# An antibody Fv against citrate lyase acyl carrier protein

The target is bacterial citrate lyase acyl carrier protein: MEIYNKGIAGTLESSDAMITVEPNESGIELYVDSVVMNVYGRQIKELILKTLATLEVAKAKVTVIDKGALECTLKARLECAVYRSCDASRKNIPWENI

The starting Fv, numbered sequentially along each chain: VH: QVQLVQSGAEVKKPGSSVKVSCKASGGSFSSLSISWVRQAPGQGLEYLGYIEPFNGFTNYNEKFKGRVTITADKSTSTAYMELSSLRSEDTAVYYCAREVFDPSPSGGFEYVWGQGTMVTVSS VL: DVVMTQSPLSLPVTLGQPASISCRSSQSLLNLYGFTDLNWFQQRPGQSPRRLIYKASNRSSGVPDRFSGSGSGTDFTLKISRVEAEDVGVYYCMQDLNFRLTFGQGTKLEIK

Predicted complex (target, then binder):
């Protein structure tokens, strides 16, 4: 998948994470800020990178602000942010205009 | 084909400082972690600290807190470890290691090691 | 810190015979996402460490299938089914549950 626009998912509430996905010129740039950084920061980074690889995202800037989210929440927020960041013009041939 | 190339061996006097470099090639530097580990002659492996080059986040072994400074320069894809107030027991081979992510089915985080830098502390 | 304890620390083995190295962690290495963050490294004389096993039981690329890892929670084992001359070196378990890496003391494998 290619990233064309800024996509955001989630909240800054307890047990949630806010994930922002933006275009990048080369590779993945990942920033993680977590209330549990010293304990789970590496694990969160691994989860984010594995999920991006599964979605076939080769180029992105990803910012994760984690307030103690569960694995399933982190994955769901990331997937949502990725889908929101995809340019609709890539998938969108407007049938109204044809 | 990620490679780490470290700076050459150094001989230092007690009380001085050493700065070891670790240049990365063949991959994205910005999304990876750099760890520093040492091995004194005939001894096991000992963690010094860690840096995320993108955001500058560091973690240090408390044994070395206050003597170790780890930095990274993204423009040159190079990490540095500086150890101050050197003592004879700091004589060791110093390794950098980086985590790389392998997206293949058999992959995950993997460690790539530099060749090591011998630091000898003697008068 | 997570303390890693290896046994034995010295392992003389007859060529062609099996070898087994034990590692115990002071806390569970099961991470939040269901992976066990236990690695085995081999260090041949004069060389940098080389990873053999990751996530407790997965062989790294290019590692012979005579090497196997097992275990979960706090107790782990590296096995070599048939020791070869090239297997001489020091073996370390290492946890990477988070950024602060800790290593076992090492097990020196020698051919007797």
């Amino acid at each position: 998948m290619e990233i064309y626009n800024k996509g955001i998912a989630g909240t800054l509430e307890s047990s949630d994470a806010m994930i922002t996905v933006e275009p990048n010129e080369s590779g993945i740039e990942l920033y993680v800020d977590s209330v549990v950084m010293n304990v789970y920061g590496r694990q969160i980074k691994e989860l984010i990178l594995k999920t991006l690889a599964t979605l076939e995202v080769a180029k992105a800037k990803v910012t994760v602000i984690d307030k103690g989210a569960l694995e399933c929440t982190l994955k769901a927020r990331l997937e949502c942010a990725v889908y929101r960041s995809c340019d609709a013009s890539r998938k969108n041939i407007p049938w109204e205009n044809i | 084909q990620v490679q780490l190339v470290q700076s050459g061996a150094e001989v230092k006097k007690p009380g001085s400082s050493v700065k070891v470099s670790c240049k990365a090639s063949g991959g994205s530097f910005s999304s990876l972690s750099i760890s520093w580990v040492r091995q004194a002659p005939g001894q096991g492996l000992e963690y010094l600290g860690y840096i995320e080059p993108f955001n500058g986040f560091t973690n240090y072994n408390e044994k070395f807190k206050g003597r170790v400074t780890i930095t990274a320069d993204k423009s040159t894809s190079t990490a540095y470890m500086e150890l101050s107030s050197l003592r004879s027991e700091d004589t060791a081979v110093y390794y950098c290691a980086r985590e790389v992510f392998d997206p293949s089915p058999s992959g995950g985080f993997e460690y790539v090691w530099g060749q090591g830098t011998m630091v000898t502390v003697s008068s | 810190d997570v303390v890693m304890t290896q046994s034995p620390l010295s392992l003389p083995v007859t060529l062609g015979q099996p070898a087994s190295i034990s590692c115990r962690s002071s806390q569970s290495l099961l991470n939040l996402y269901g992976f066990t963050d236990l690695n085995w490294f081999q260090q041949r004389p004069g060389q940098s460490p080389r990873r053999l096993i990751y996530k407790a039981s997965n062989r790294s690329s290019g590692v012979p299938d005579r090497f196997s890892g097992s275990g979960s929670g706090t107790d782990f084992t590296l096995k070599i089914s048939r020791v070869e001359a090239e297997d001489v070196g020091v073996y370390y378990c290492m946890q990477d549950l988070n950024f602060r890496l800790t290593f076992g003391q090492g097990t020196k494998l020698e051919i007797k």

All structures and binding outcomes here are computed predictions, untested by experiment.

## Around target Arg42 and Met37

Q: Light Asp37 forms a salt bridge with target Arg42 but sits near the like charge of target Glu46. Is light Asp37→Gln likely to reinforce the interaction?

A: No, it is likely left as is, and the starting design remains the parent sequence. Glutamine hydrogen-bonds to target Glu46. Giving up an attraction while relieving a repulsion may be an even trade.

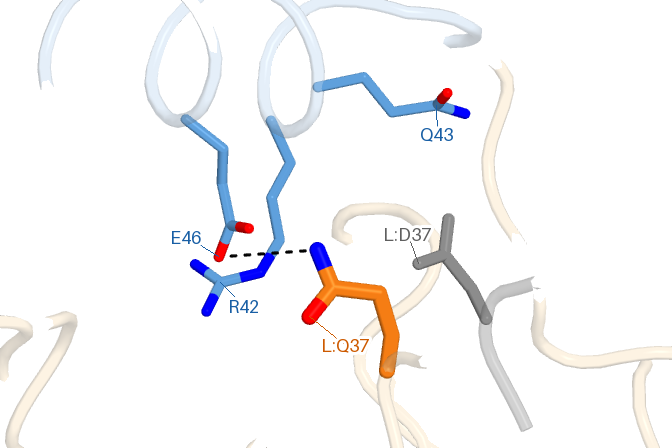
Light Asp37→Gln beside target Arg42, Gln43 and Glu46, with the old side chain gray, the new one orange and target residues blue. Throughout, dashed lines are the polar contacts of just the one model drawn; the description keeps to bonds found in a majority of the models.

Q: Light Phe99, in CDR-L3, rests against target Met37, Gly41 and Arg42. What does light Phe99→Gly do to predicted affinity?

A: It lowers it, so phenylalanine stays. Glycine only grazes target Arg42. With no side chain, it presumably leaves bare the helix surface that the ring covers.

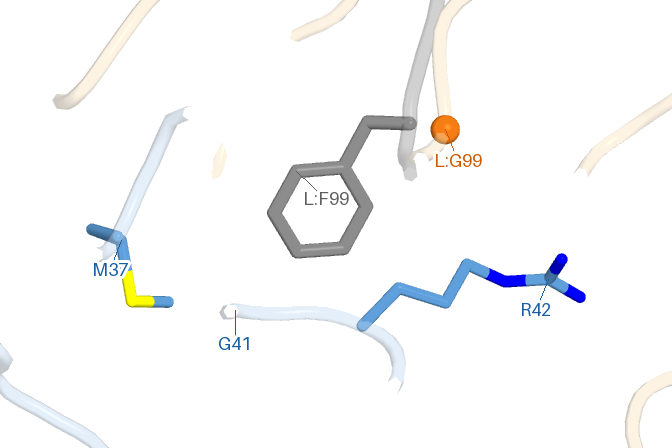
Light Phe99→Gly with target Met37, Gly41 and Arg42.

Q: Heavy Phe57 in CDR-H2 touches target Met37, and heavy Phe101 in CDR-H3 touches target Leu49 and Ala53. How does a variant with heavy Phe57→Tyr and Phe101→Tyr compare with the parent sequence?

A: It is predicted to outperform it, and both replacements are carried forward. Heavy Tyr57 reaches target Asn38 as well as Met37, while heavy Tyr101 keeps only target Leu49. Rings with polar tips may suit this mixed surface, though neither replacement can be credited alone.

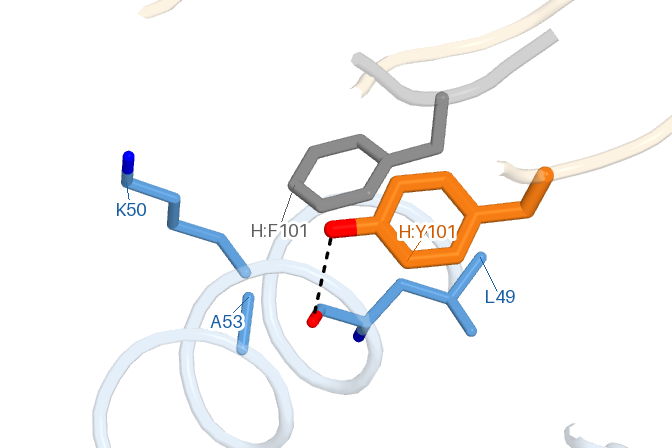
Heavy Phe101→Tyr with target Leu49, Lys50 and Ala53.

## CDR-L1 and heavy position 102

Q: Light Leu32 lies against target Tyr40 and makes a backbone hydrogen bond to target Gln43. Light Tyr33 covers target Gln43, Ile44, Leu47 and Glu71. Are light Leu32→Ser and Tyr33→Phe likely to strengthen binding?

A: No, they likely undermine it severely, and the pair is dropped. Serine keeps the backbone bond and adds another hydrogen bond to target Gln43, but the contacts with target Tyr40 and Ile44 disappear. The extra bond seems poor compensation for lost hydrophobic packing.

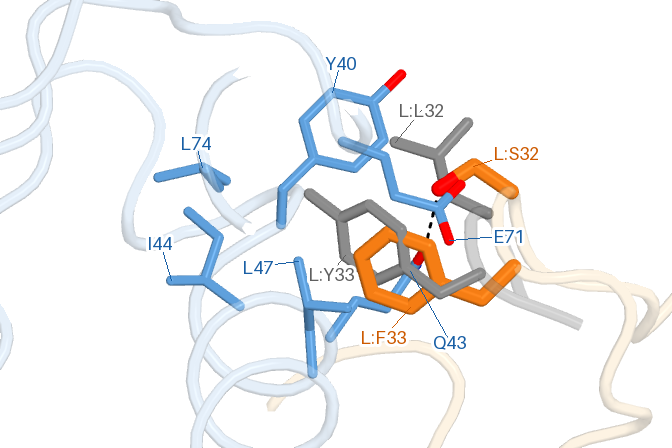
Light Leu32→Ser and Tyr33→Phe with target Tyr40, Gln43, Ile44, Leu47 and Glu71.

Q: Heavy Asp102 has no stable target contact, and in the current model light Asp37 merely sits near target Glu46. What do heavy Asp102→Thr and light Asp37→Tyr do to affinity?

A: They lower it in the prediction, and the parent sequence stands. Threonine finds no steady partner, while tyrosine presses against target Arg42, Gln43 and Glu46. Light Leu32, Tyr33 and Phe35 each lose a contact, suggesting that the bulky ring disturbs its loop.

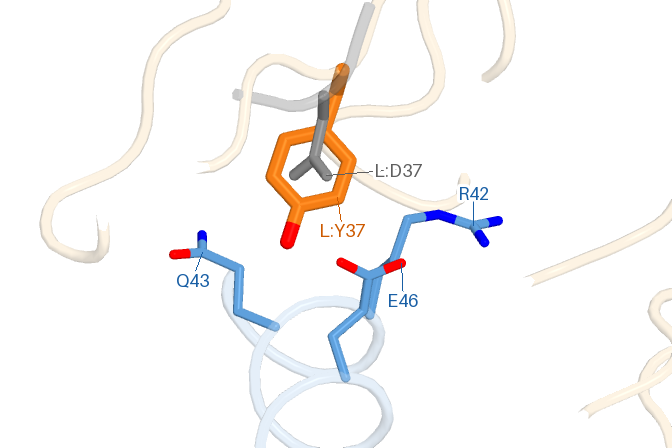
Light Asp37→Tyr with target Arg42, Gln43 and Glu46.

Q: Return to light Tyr33, lying over target Gln43, Ile44, Leu47 and Glu71. How does light Tyr33→Phe alone compare with the parent sequence?

A: It falls short in modelled affinity and is not adopted at this step. The ring retains only target Leu47 and Glu71, and light Asn31 and Phe35 let go of target Glu46. In this background, the hydroxyl may help seat the loop.

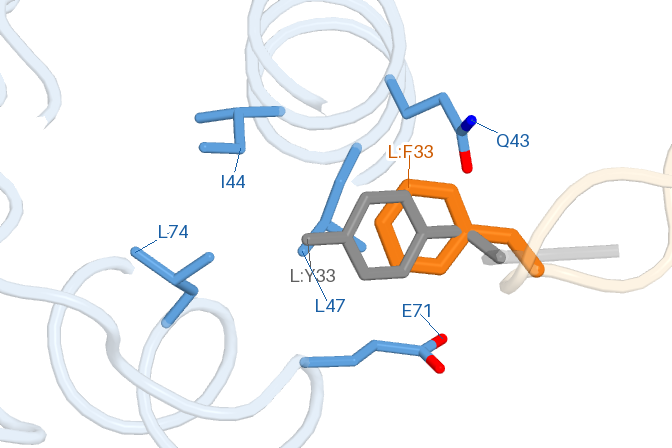
Light Tyr33→Phe with target Gln43, Ile44, Leu47, Glu71 and Leu74.

Q: Light Leu32 meets target Tyr40 with its side chain and target Gln43 with its backbone. Is light Leu32→Ser alone likely to reinforce the interaction?

A: No, it likely weakens it, so leucine stays. Serine again adds a hydrogen bond to target Gln43 while the loop loses target Tyr40 and Ile44. Nonpolar bulk appears more useful here. Each half of the step 4 pair is thus unfavorable alone in this background.

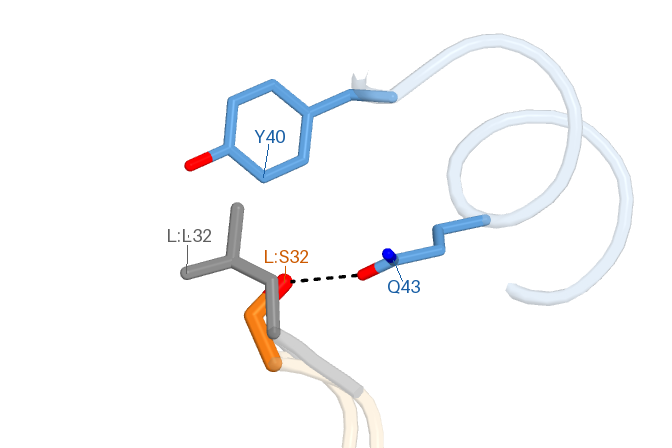
Light Leu32→Ser with target Tyr40 and Gln43.

Q: Heavy Asp102 still has no steady partner, and light Tyr33 still covers target Gln43, Ile44, Leu47 and Glu71. What does combining heavy Asp102→Thr with light Tyr33→Phe do to affinity?

A: It raises the predicted affinity, and both enter the parent sequence. Threonine brushes target Leu49, and phenylalanine keeps the old contacts except target Ile44. Elsewhere, heavy Phe54 gains target Asp33 and Ile65, and heavy Asn55 settles against that same aspartate.

Since light Tyr33→Phe alone is unfavorable, threonine appears to make the difference, perhaps by changing how the heavy loops sit. Context matters, however: paired with light Tyr37 in step 5, it brings no net gain.

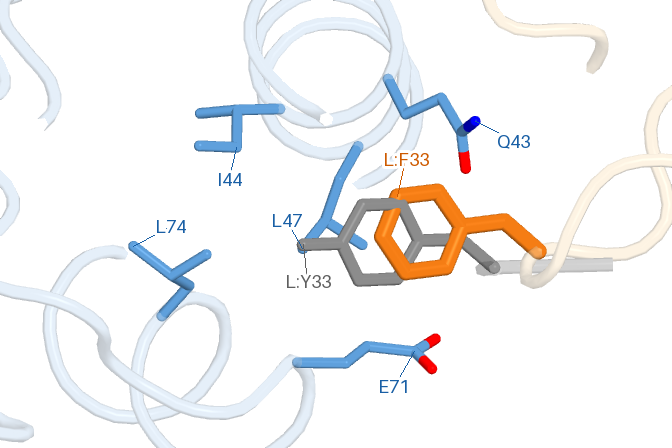
Light Tyr33→Phe among target Gln43, Ile44, Leu47, Glu71 and Leu74.

## The heavy-chain loops

Q: Heavy Pro103, in CDR-H3, nestles against target Ile28, Leu52 and Ala53. How does heavy Pro103→Val measure up to the parent sequence?

A: Its computed affinity falls short, so proline stays. Valine makes no lasting contact, and heavy Asn55 loses its hydrogen bonds to target Val32 and Asp33. Proline's rigid ring probably holds a loop shape that hydrophobicity alone cannot supply.

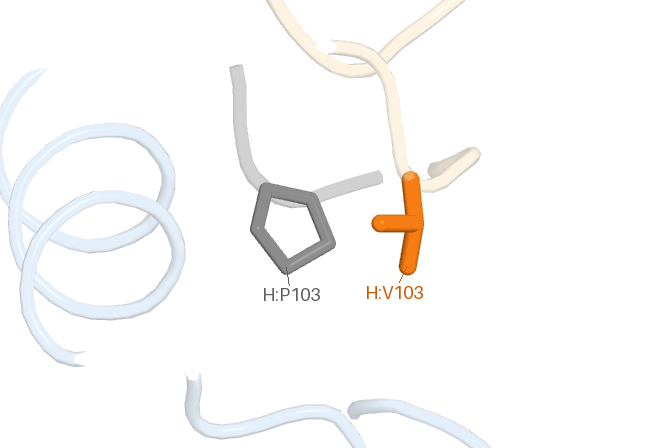
Heavy Pro103→Val, with the old binder laid onto the new pose and no target residue near enough to draw.

Q: Heavy Phe54 spans target strand residues Tyr31, Val32, Asp33, Thr63 and Ile65. Heavy Ser104 shares a backbone hydrogen bond with target Leu49. Are heavy Phe54→Met and Ser104→Val likely to tighten binding?

A: No, they likely weaken it greatly, and neither is kept. The pose shifts, methionine reaches only target Glu29 and Tyr31, and valine has no stable contact. Losing either the flat ring or the backbone bond could be responsible.

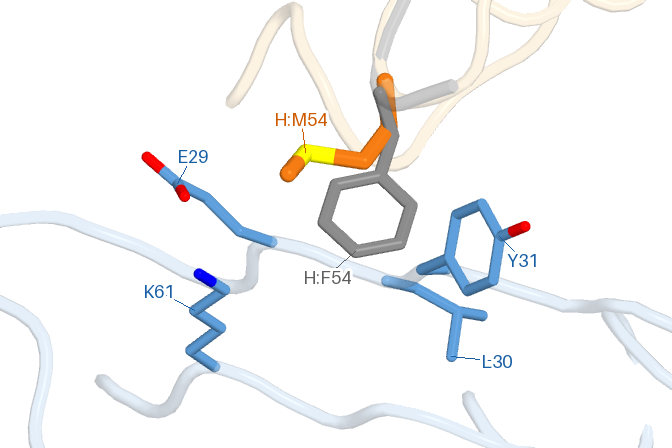
Heavy Phe54→Met with target Glu29, Leu30, Tyr31 and Lys61, the old binder overlaid on the new pose.

Q: Heavy Ser33, in CDR-H1, hydrogen-bonds to target Lys45, while heavy Ser104 holds the backbone of target Leu49. What do heavy Ser33→Asp and Ser104→Tyr do to affinity?

A: They are predicted to lower it, so both serines stay. Aspartate forms a salt bridge with target Lys45, and tyrosine finds target Glu56 and Ala58. But the pose shifts, the original backbone bond goes, and heavy Tyr50 releases target Lys45. The new contacts may not repay that rearrangement.

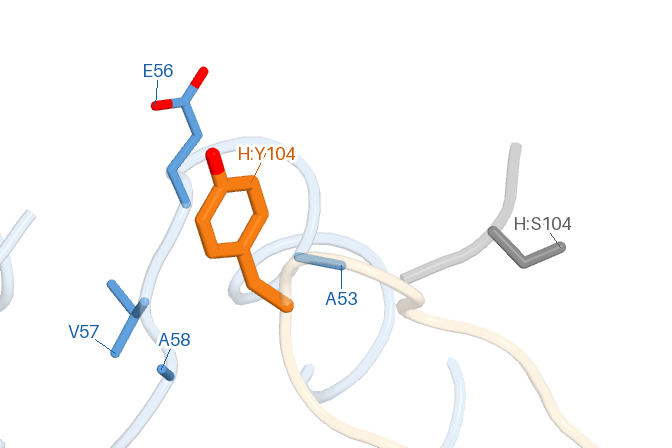
Heavy Ser104→Tyr with target Ala53, Glu56, Val57 and Ala58, the old binder overlaid on the new pose.

## Both chains along the target helix

Q: Light Leu101, in CDR-L3, has no steady contact with the target. How does light Leu101→Trp compare with the parent sequence?

A: It is expected to bind better and becomes the new parent sequence. Tryptophan makes no steady contact either, so direct interactions do not explain the gain. It may brace nearby loops: light Phe33 adds contact with target Leu74 and a backbone hydrogen bond to target Gln43, and light Asp37 regains its salt bridge with target Arg42.

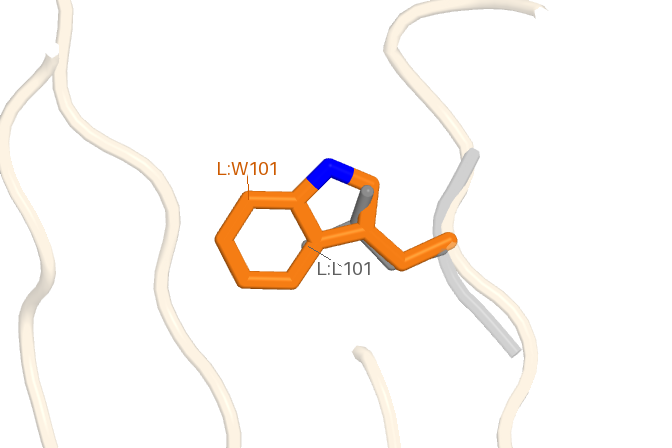
Light Leu101→Trp, with no target residue near enough to draw.

Q: Heavy Phe109 leans on target Arg42 and Leu49, and light Phe35 on target Glu46, Leu47 and Lys50. What do heavy Phe109→Asp and light Phe35→Met do to affinity?

A: Predicted affinity drops sharply, and both rings stay. Aspartate pairs with target Arg42 but lies near the negative target Glu46, while methionine only skims target Lys50. A salt bridge with a repulsion beside it seems a poor substitute for two aromatic surfaces.

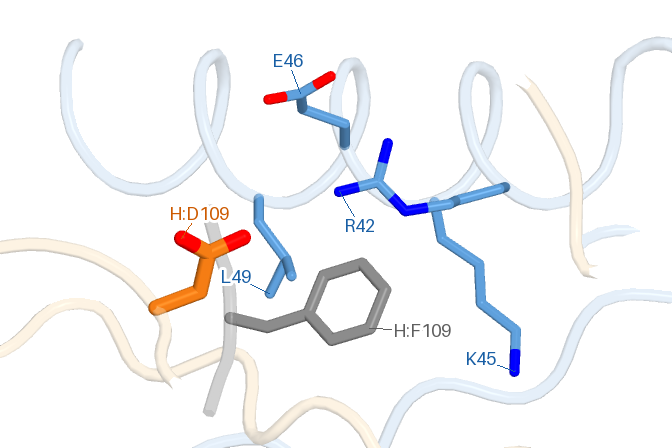
Heavy Phe109→Asp with target Arg42, Lys45, Glu46 and Leu49.

Q: Heavy Tyr57 touches target Met37 and Asn38. Heavy Tyr101 now lies against target Ile28, Leu30, Lys45 and Leu49, hydrogen-bonding to the lysine. How does the double reversal, heavy Tyr57→Phe and Tyr101→Phe, compare with the parent sequence?

A: It falls far short in the prediction, so the tyrosines remain. Both rings keep their packing partners, but the hydrogen bond to target Lys45 vanishes. Together with step 3, this suggests that at least one hydroxyl matters, without establishing which.

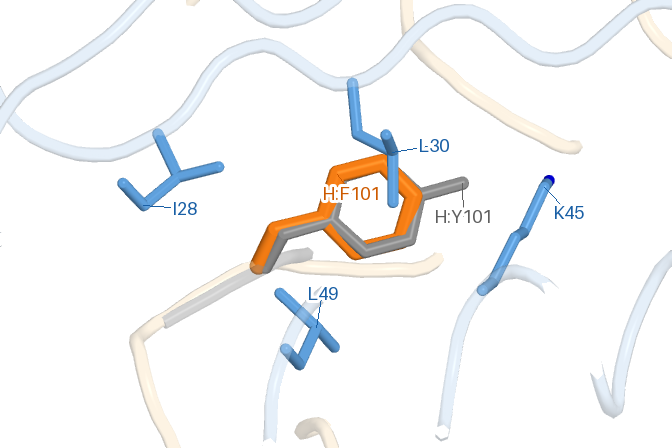
Heavy Tyr101→Phe with target Ile28, Leu30, Lys45 and Leu49.

Q: Heavy Ser104 bonds backbone to backbone with target Leu49 and Lys50. Light Asn31 touches target Gln43 and hydrogen-bonds to target Glu46. Are heavy Ser104→Asn and light Asn31→Asp likely to reinforce the interaction?

A: No, it is likely about the same, and the parent sequence is retained. Asparagine preserves the backbone bond to target Leu49. Aspartate still touches target Gln43 but now faces target Glu46 with a like charge. The surviving contacts may explain the tolerance, though not why the repulsion shows no net cost.

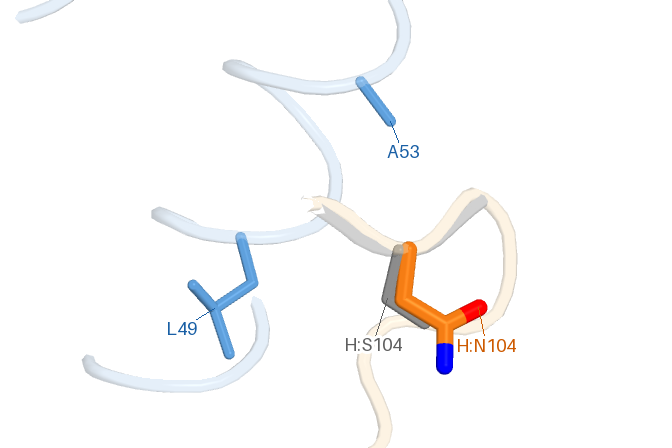
Heavy Ser104→Asn with target Leu49 and Ala53.

Q: Heavy Phe29 has no stable target contact, whereas heavy Tyr101 covers target Ile28, Leu30, Lys45 and Leu49. What do heavy Phe29→Asn and Tyr101→Thr do to affinity?

A: They lower the computed affinity and are set aside. Threonine hydrogen-bonds to the backbone of target Ile28 and keeps the hydrophobic partners, but loses target Lys45. It may be too short, although removing heavy Phe29 could also unsettle CDR-H1 from within.

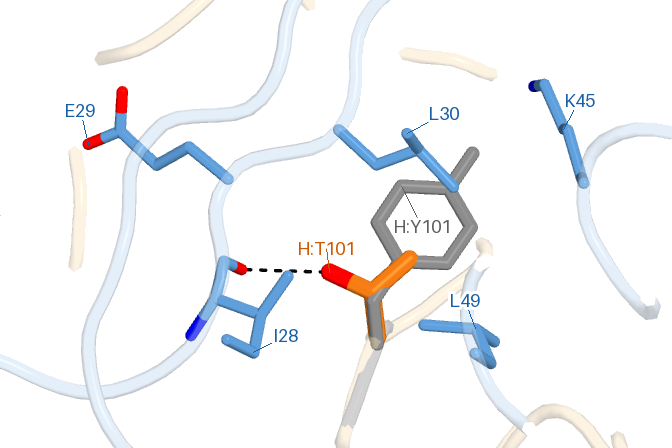
Heavy Tyr101→Thr with target Ile28, Glu29, Leu30, Lys45 and Leu49.

Q: Heavy Thr102 lightly brushes target Ile28 and Leu49, and light Asp37 pairs with target Arg42 near target Glu46. How does a variant with heavy Thr102→Val and light Asp37→Tyr compare with the parent sequence?

A: It is predicted to bind far less well and is not kept. Valine has no steady contact, and tyrosine trades the salt bridge for packing against target Arg42 and Glu46. As in step 5, the ring may be too bulky for a site that tolerates glutamine, but neither step isolates it.

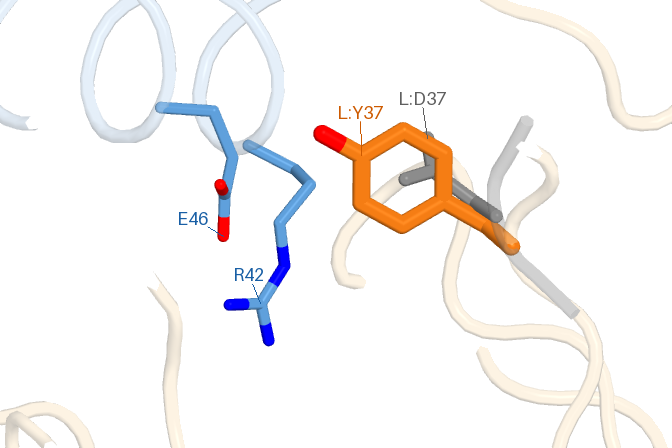
Light Asp37→Tyr with target Arg42 and Glu46.

## The whole interface

The best design comes from step 12 and is predicted to bind far better than the start. It carries heavy Phe57→Tyr, Phe101→Tyr and Asp102→Thr, with light Tyr33→Phe and Leu101→Trp.

Its sequence: VH: QVQLVQSGAEVKKPGSSVKVSCKASGGSFSSLSISWVRQAPGQGLEYLGYIEPFNGYTNYNEKFKGRVTITADKSTSTAYMELSSLRSEDTAVYYCAREVYTPSPSGGFEYVWGQGTMVTVSS VL: DVVMTQSPLSLPVTLGQPASISCRSSQSLLNLFGFTDLNWFQQRPGQSPRRLIYKASNRSSGVPDRFSGSGSGTDFTLKISRVEAEDVGVYYCMQDLNFRWTFGQGTKLEIK

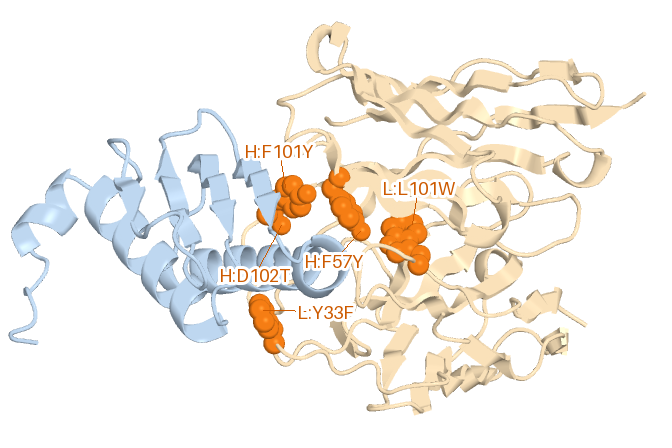
The final complex, with the target pale blue, the binder pale orange and side chains that differ from the start as orange spheres.

The predictions favor broad aromatic and hydrophobic cover of the target's helical surface, supplied by light Leu32, Phe33, Phe35 and Phe99 and heavy Phe109, with heavy Phe54 across the neighboring strands. They favor tyrosine at heavy 57 and 101 as a pair, the latter joining heavy Tyr50, Glu52 and Glu99 around target Lys45. Light Asp37 and Asp96 balance the charge of target Arg42.

They also favor residues that seem to set loop shape: proline at heavy 103, a small polar residue at heavy 104 that preserves the backbone bond to target Leu49, tryptophan at light 101, and threonine at heavy 102 in combination with light Phe33.

The designs they disfavor strip away packing side chains, put tyrosine at light 37, or gain a hydrogen bond or salt bridge at the expense of the surrounding fit.